Fitting a helical minibinder to a DUF2789 protein

The site on this DUF2789 domain-containing protein from Pseudomonadota poses a mixed chemical problem: a binder must cover nonpolar side chains while accommodating nearby glutamates and exposed backbone groups. All structures and outcomes here come from computational prediction and assessment of the interface, not from measurement.

Target: METPTHRMSHLFAQLGLPSDDEAIARFIQTHHPLAKGTLLHEAPFWTPAQAAFLCEEILEDADWAEVIDALNAELGPLG

Starting binder: HGLSGGSRRRRRRRRRRRRIARLRRFIRMAERDLISLFAELIALARSGEDRERFEEVAQSIRRLMKFRANLVRELIAAMQ

This is the structural model for those sequences.
């Protein structure tokens, strides 16, 4: 179907979170919207290790960067 | 033009080493996070007064252990 890219479920599983569609939707509903001026990795609900992963993998892995951008869009209409 | 075969091999080895170093750092950070969460869990268990917070911390520990396990798996794969 699509090129082999990371999916939202793969990101959640990688972070150790429940990764089914309902769990992802609830995560977004619970945390939406991010506080004004908050980048995704700066959100308070990550542990430092999770935040570091999100912050650094956007620079190092284009497939993760795409999924992380999508999650950021889902959590904010900020700006 | 692109790089020679030797130069491409050196760049690949550097990227692999950087990924290994990154994964090790993430694992150490996750371990520090876990130590803090376990300390909090023990304190909550001793108080016995905040079952909701106890369960939240326990869930965070379970999730962070999965995250760490995923990182360890990736580290092992990267070293091969």
């Amino acid at each position: 179907m699509e090129t082999p890219t990371h999916r939202m479920s793969h990101l959640f599983a990688q972070l150790g979170l429940p990764s089914d569609d309902e769990a992802i939707a609830r995560f977004i509903q619970t945390h939406h919207p991010l506080a004004k001026g908050t980048l995704l990795h700066e959100a308070p609900f990550w542990t430092p290790a999770q935040a570091a992963f999100l912050c650094e993998e956007i620079l190092e892995d284009a497939d993760w960067a795409e999924v992380i951008d999508a999650l950021n869009a889902e959590l904010g209409p900020l700006g | 033009h692109g790089l020679s075969g030797g130069s491409r091999r050196r760049r690949r080895r550097r990227r692999r080493r950087r990924r290994i170093a990154r994964l090790r750092r993430f694992i150490r950070m996750a371990e520090r996070d876990l130590i803090s969460l376990f300390a909090e869990l023990i304190a909550l268990a001793r108080s016995g007064e905040d079952r909701e917070r106890f369960e939240e911390v326990a869930q965070s520990i379970r999730r962070l252990m999965k995250f760490r396990a995923n990182l360890v798996r990736e580290l092992i794969a990267a070293m091969q």

On the binder's first helix, R22 and R25 pair with target glutamates, while F26, M29 and D33 lie along the target stretch from T47 to E56. Its second helix contributes R63, L64, F67, N70 and E74. Each trial edits the template, meaning the best design so far. Residues belong to the binder unless assigned to the target.

1. Problem: True or false: R22F+M29Q is predicted to cost the binder some binding. Solution: True, a large loss is predicted. In the template, R22 forms salt bridges with target E57 and E60, and M29 covers target P48, A49 and A52. The variant cannot be placed reliably; lost charge pairing, lost nonpolar packing or both could be responsible.

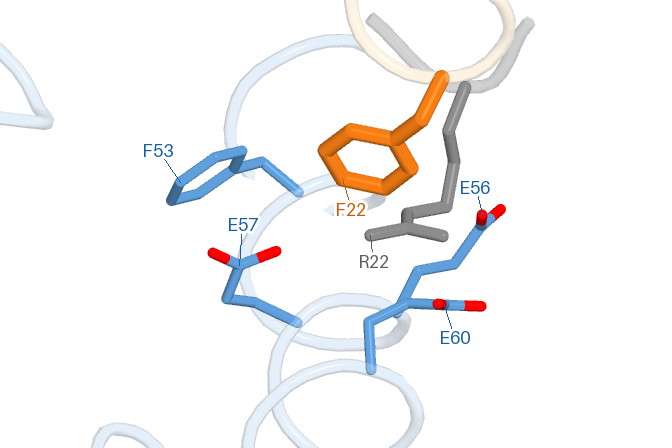
R22F beside target F53, E56, E57 and E60, with the old side chain gray, the new one orange and target residues blue. The close-ups each come from a single predicted structure, whose polar contacts are dashed; a bond that most other predictions lack is treated as absent in the text.

2. Problem: Is F67L expected to bind less well than the template? Solution: Yes, far weaker binding is predicted. F67 rests against target L15, A49, Q50 and F53, spanning two segments of the chain. With leucine, no dependable binding mode emerges, perhaps because it cannot fill the ring's space.

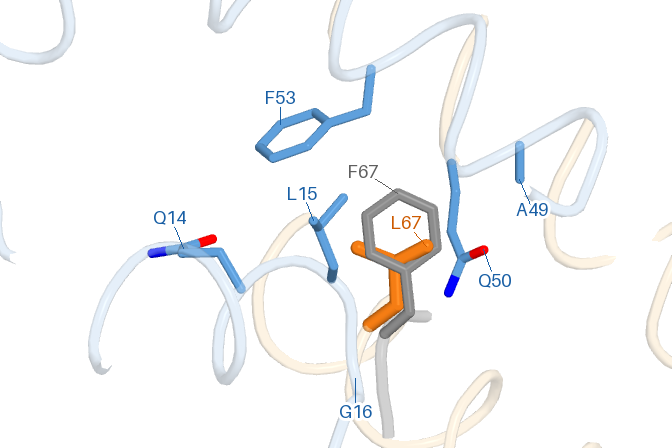
F67L among target L15, A49, Q50 and F53.

3. Problem: Could R15K+F26W give the binder a tighter modelled hold? Solution: No, the predicted hold is looser. Position 15 makes no lasting contact either way. W26 keeps phenylalanine's contacts with target A52, F53 and E56, reaches target E57 and hydrogen-bonds to target E56, while R63 picks up target L17. These added contacts do not explain the decline.

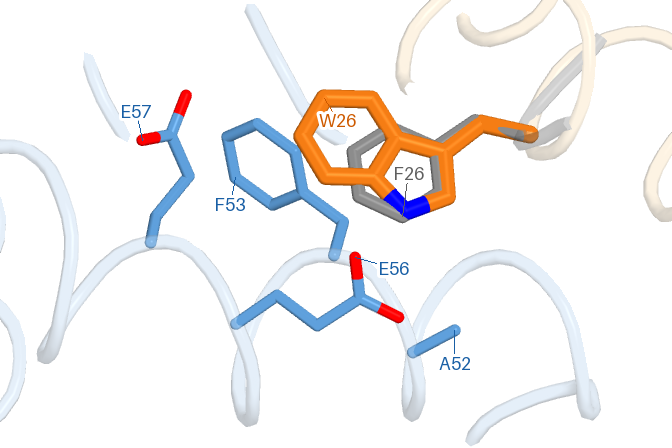
F26W beside target A52, F53, E56 and E57.

4. Problem: True or false: F26N+L71Q is expected to sacrifice binding. Solution: True, predicted binding falls sharply. F26 lies against target A52, F53 and E56, whereas L71 only grazes target Q14 and F53. The variant finds no convincing placement, possibly because polar amides are poor partners for the target's F53 ring.

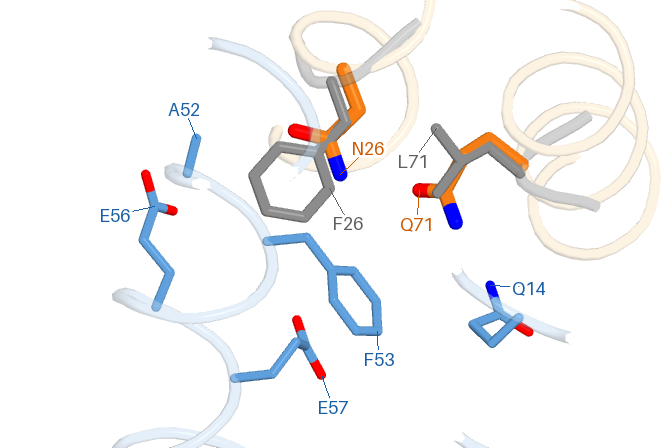
F26N+L71Q overlaid on the template's pose, near target Q14, A52, F53 and E56.

5. Problem: Is the D33E variant predicted to bind less well than the template? Solution: Yes, much weaker binding is expected. D33 touches target P48 and hydrogen-bonds to target T47 and the backbone of target A49; E33 keeps no consistent contact. The charge is unchanged, so the extra methylene probably puts the carboxylate out of register.

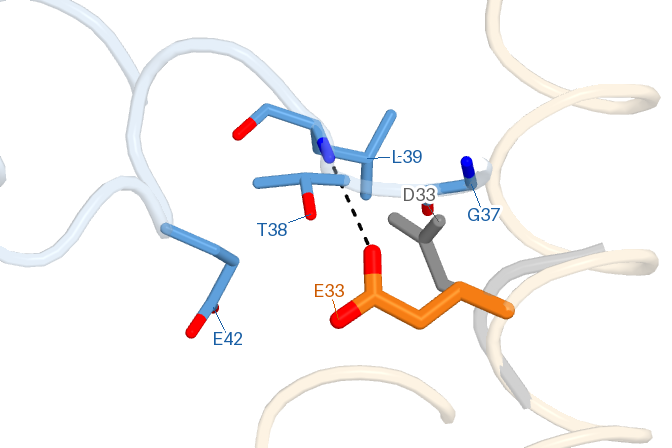
D33E near target G37, T38, L39 and E42, with the old binder laid onto the new pose.

6. Problem: Could M29I tighten the binder's predicted grip? Solution: No, the modelled grip loosens. Isoleucine retains target P48 and A49 but misses target A52, suggesting that methionine's reach helps. Elsewhere, D33 loses its hydrogen bonds, L64 leaves target T47, and F67 gains target Q14.

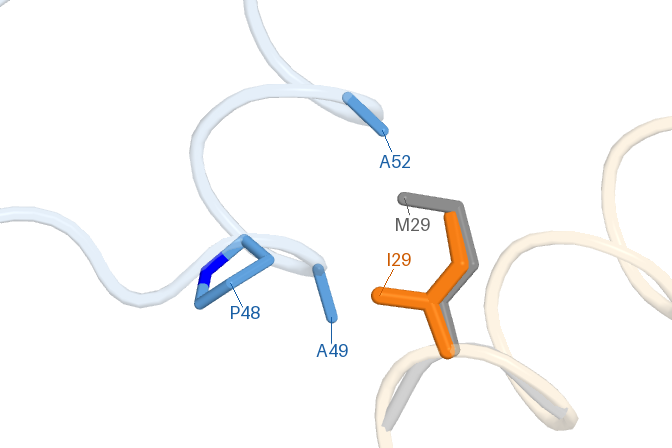
M29I beside target P48, A49 and A52.

7. Problem: True or false: M29F+L64M is expected to cost some binding. Solution: True, and the computed loss is large. M29 sits on target P48, A49 and A52, and L64 on target T47. The variant's position is uncertain. A rigid ring may fit poorly at 29, but the edits' effects cannot be separated.

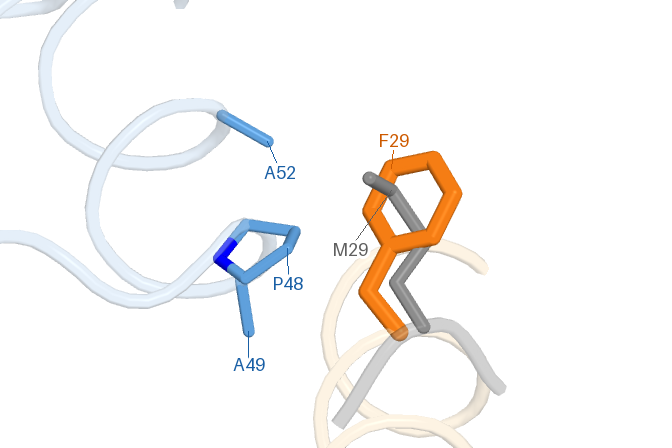
M29F beside target P48, A49 and A52.

8. Problem: Is weaker binding expected from L64K? Solution: Yes, the predicted weakening is severe. Leucine meets the target's loop residue T47, while lysine yields no trustworthy complex. A charge this close to the interface may be costly to shield from water.

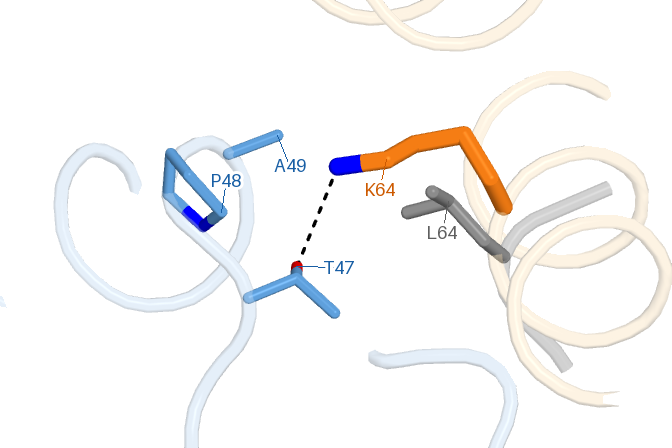
L64K near target T47, P48 and A49.

9. Problem: Could F67T give a firmer computed hold? Solution: No, a far looser hold is predicted. Small, polar threonine replaces the ring lying between target L15 and F53, and the binder has no well-defined placement. Together with F67L, this suggests that the position needs a broad nonpolar surface.

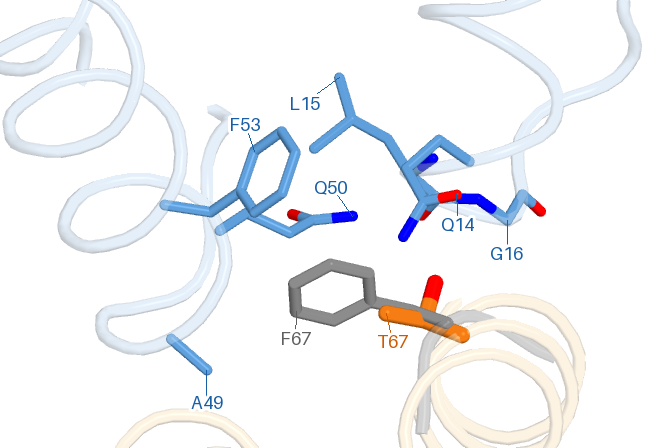
F67T overlaid on the template's pose, among target L15, A49, Q50 and F53.

10. Problem: True or false: F26M+N70R would reduce predicted binding. Solution: True, modelled binding drops steeply. The edits remove both the ring against target A52, F53 and E56 and the amide that hydrogen-bonds to the backbone of target A13 and Q14. No reliable arrangement results, and either change might be the cause.

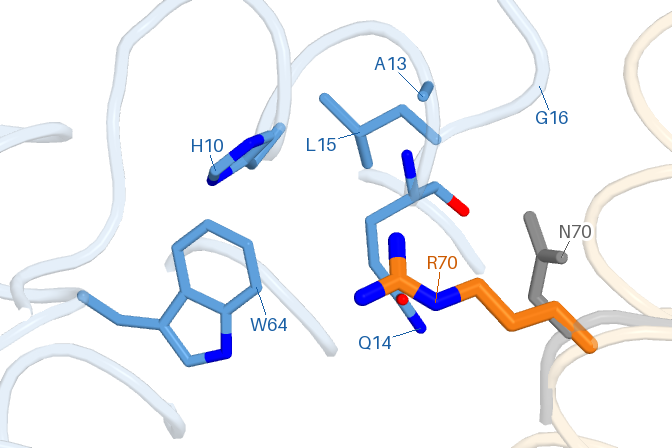
N70R overlaid on the template's pose, near target A13, Q14, L15 and G16.

11. Problem: Would one expect the L64F variant to bind less well? Solution: Yes, far weaker binding is predicted. Leucine fits against target T47, but the phenylalanine variant cannot be positioned with confidence. Both side chains are hydrophobic, so bulk or shape is the likely obstacle.

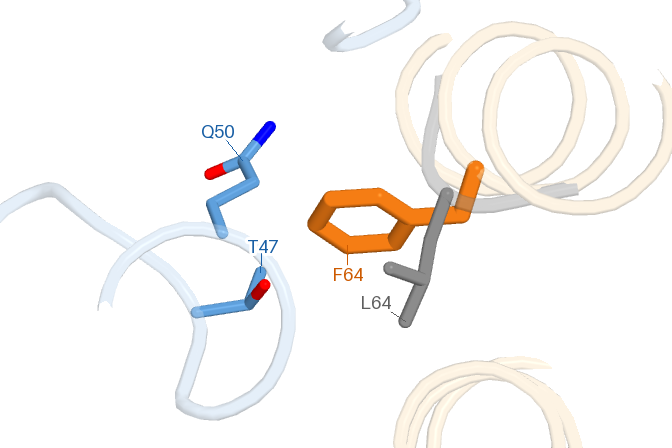
L64F beside target T47 and Q50.

12. Problem: Could E74N give the binder a tighter modelled hold? Solution: Yes, a tighter hold is predicted, and this variant becomes the template. N74 keeps glutamate's hydrogen bond to target Q14, which F67 now also touches. A shorter, neutral partner may suit this acidic target better. Yet D33 loses its hydrogen bonds and L64 leaves target T47, just as with M29I, so contacts alone do not explain the gain.

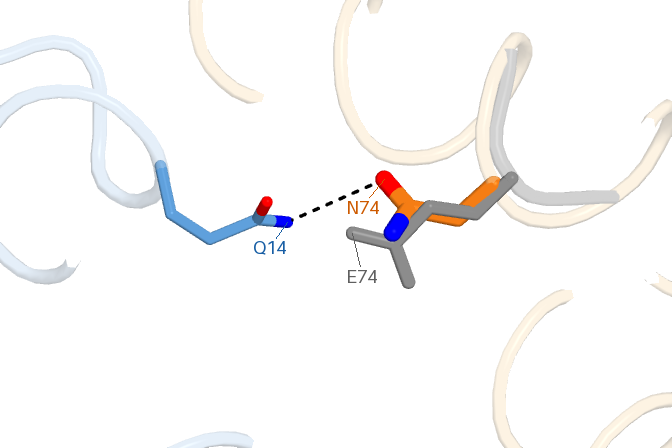
E74N beside target Q14.

13. Problem: True or false: N70L is expected to cost the binder some binding. Solution: True, a heavy loss is computed. Leucine still touches target Q14 but cannot reproduce asparagine's hydrogen bonds to the backbone of target A13 and Q14. Since the side chains are similar in size, those bonds appear to be what matters.

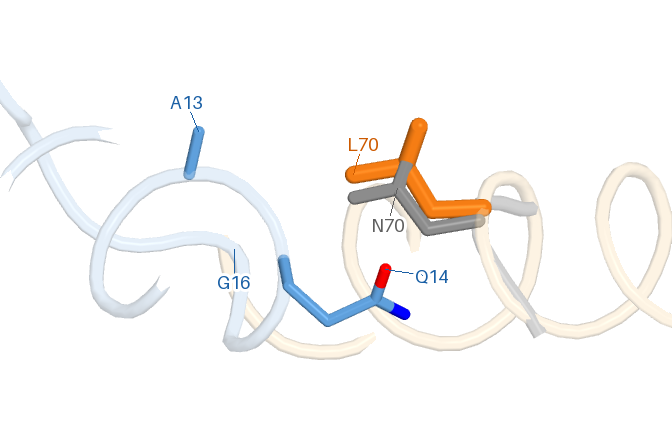
N70L beside target A13, Q14 and G16.

14. Problem: Is weaker binding expected from F26K+D33H? Solution: Yes, much weaker binding is predicted. In this template, F26 covers target A52, F53 and E56, and D33 touches target P48. The variant has no credible docking position. Any attraction between lysine and the target's glutamates seems insufficient to offset losing the ring, enlarging residue 33, or both.

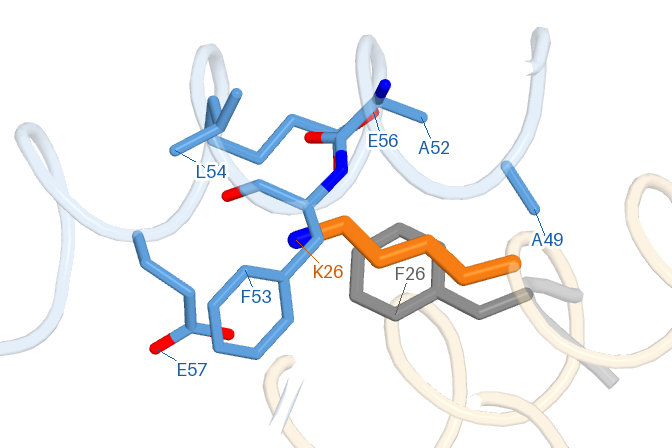
F26K overlaid on the template's pose, near target A52, F53, E56 and E57.

15. Problem: Could F26W+E55D strengthen the modelled grip? Solution: No, the predicted grip stays similar, and the template is kept. Position 55 has no regular target partner before or after. W26 trades target A52 for target E57 and hydrogen-bonds to target E56. D33 regains its hydrogen bonds, while R22 stops resting on target E56, so gains and losses may cancel.

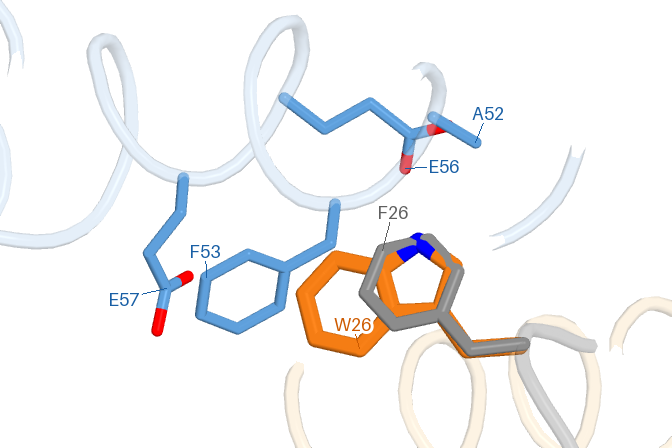
F26W beside target A52, F53, E56 and E57.

16. Problem: True or false: F26I+N70L would diminish computed binding. Solution: True, the predicted loss is large. I26 keeps target A52 and F53 but exchanges target E56 for target A49, and L70 again lacks the backbone hydrogen bonds. A new salt bridge from R19 to target E57 does not compensate, nor does packing of K66 on target G16 and L71 on target F53. N70L is very damaging alone, so the effect of F26I is unclear.

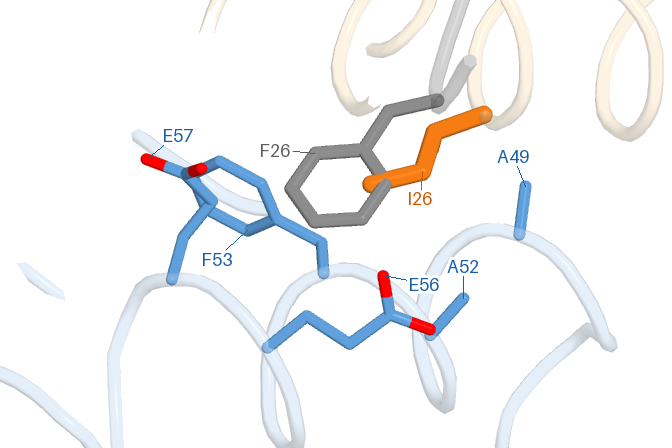
F26I beside target A49, A52, F53 and E56.

17. Problem: Is R63H+L64I expected to bind less well than the template? Solution: No, better binding is predicted, and both edits enter the template. Where R63 touches only target P18, H63 lies along the target loop G16, L17 and P18. Where L64 merely brushes target T47, I64 settles against target T47 and Q50. D33 leaves target P48 and recovers its hydrogen bonds. Compact side chains may seat the helix more snugly, though neither edit can be credited alone.

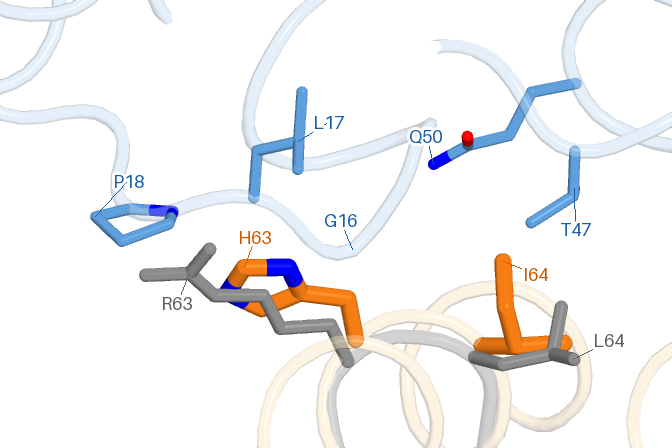
R63H+L64I beside target G16, L17, P18, T47 and Q50.

The best design overall carries R63H+L64I+E74N. Its interface is modelled with confidence, and it is predicted to bind better than the starting design.

Final binder: HGLSGGSRRRRRRRRRRRRIARLRRFIRMAERDLISLFAELIALARSGEDRERFEEVAQSIRHIMKFRANLVRNLIAAMQ

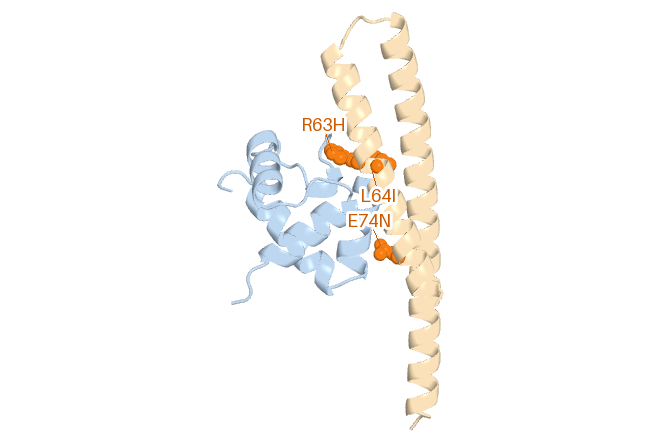
The final complex, with the target pale blue, the binder pale orange and the side chains changed by R63H+L64I+E74N as orange spheres.

For this target, the predictions favor a nonpolar center: aromatic rings at binder positions 26 and 67 against target F53, and flexible methionine at 29 over target P48, A49 and A52. Around it they favor short hydrogen-bonding side chains, with D33 at target T47 and A49, N70 at the backbone of target A13 and Q14, and N74 at target Q14. Histidine at 63 and isoleucine at 64 together suit the target's loops, while R22 and R25 remain paired with its glutamates. The predictions argue against shrinking 67, lengthening 33, putting isoleucine at 29, placing lysine or phenylalanine at 64, and trading the hydrogen bonds at 70 for nonpolar contact.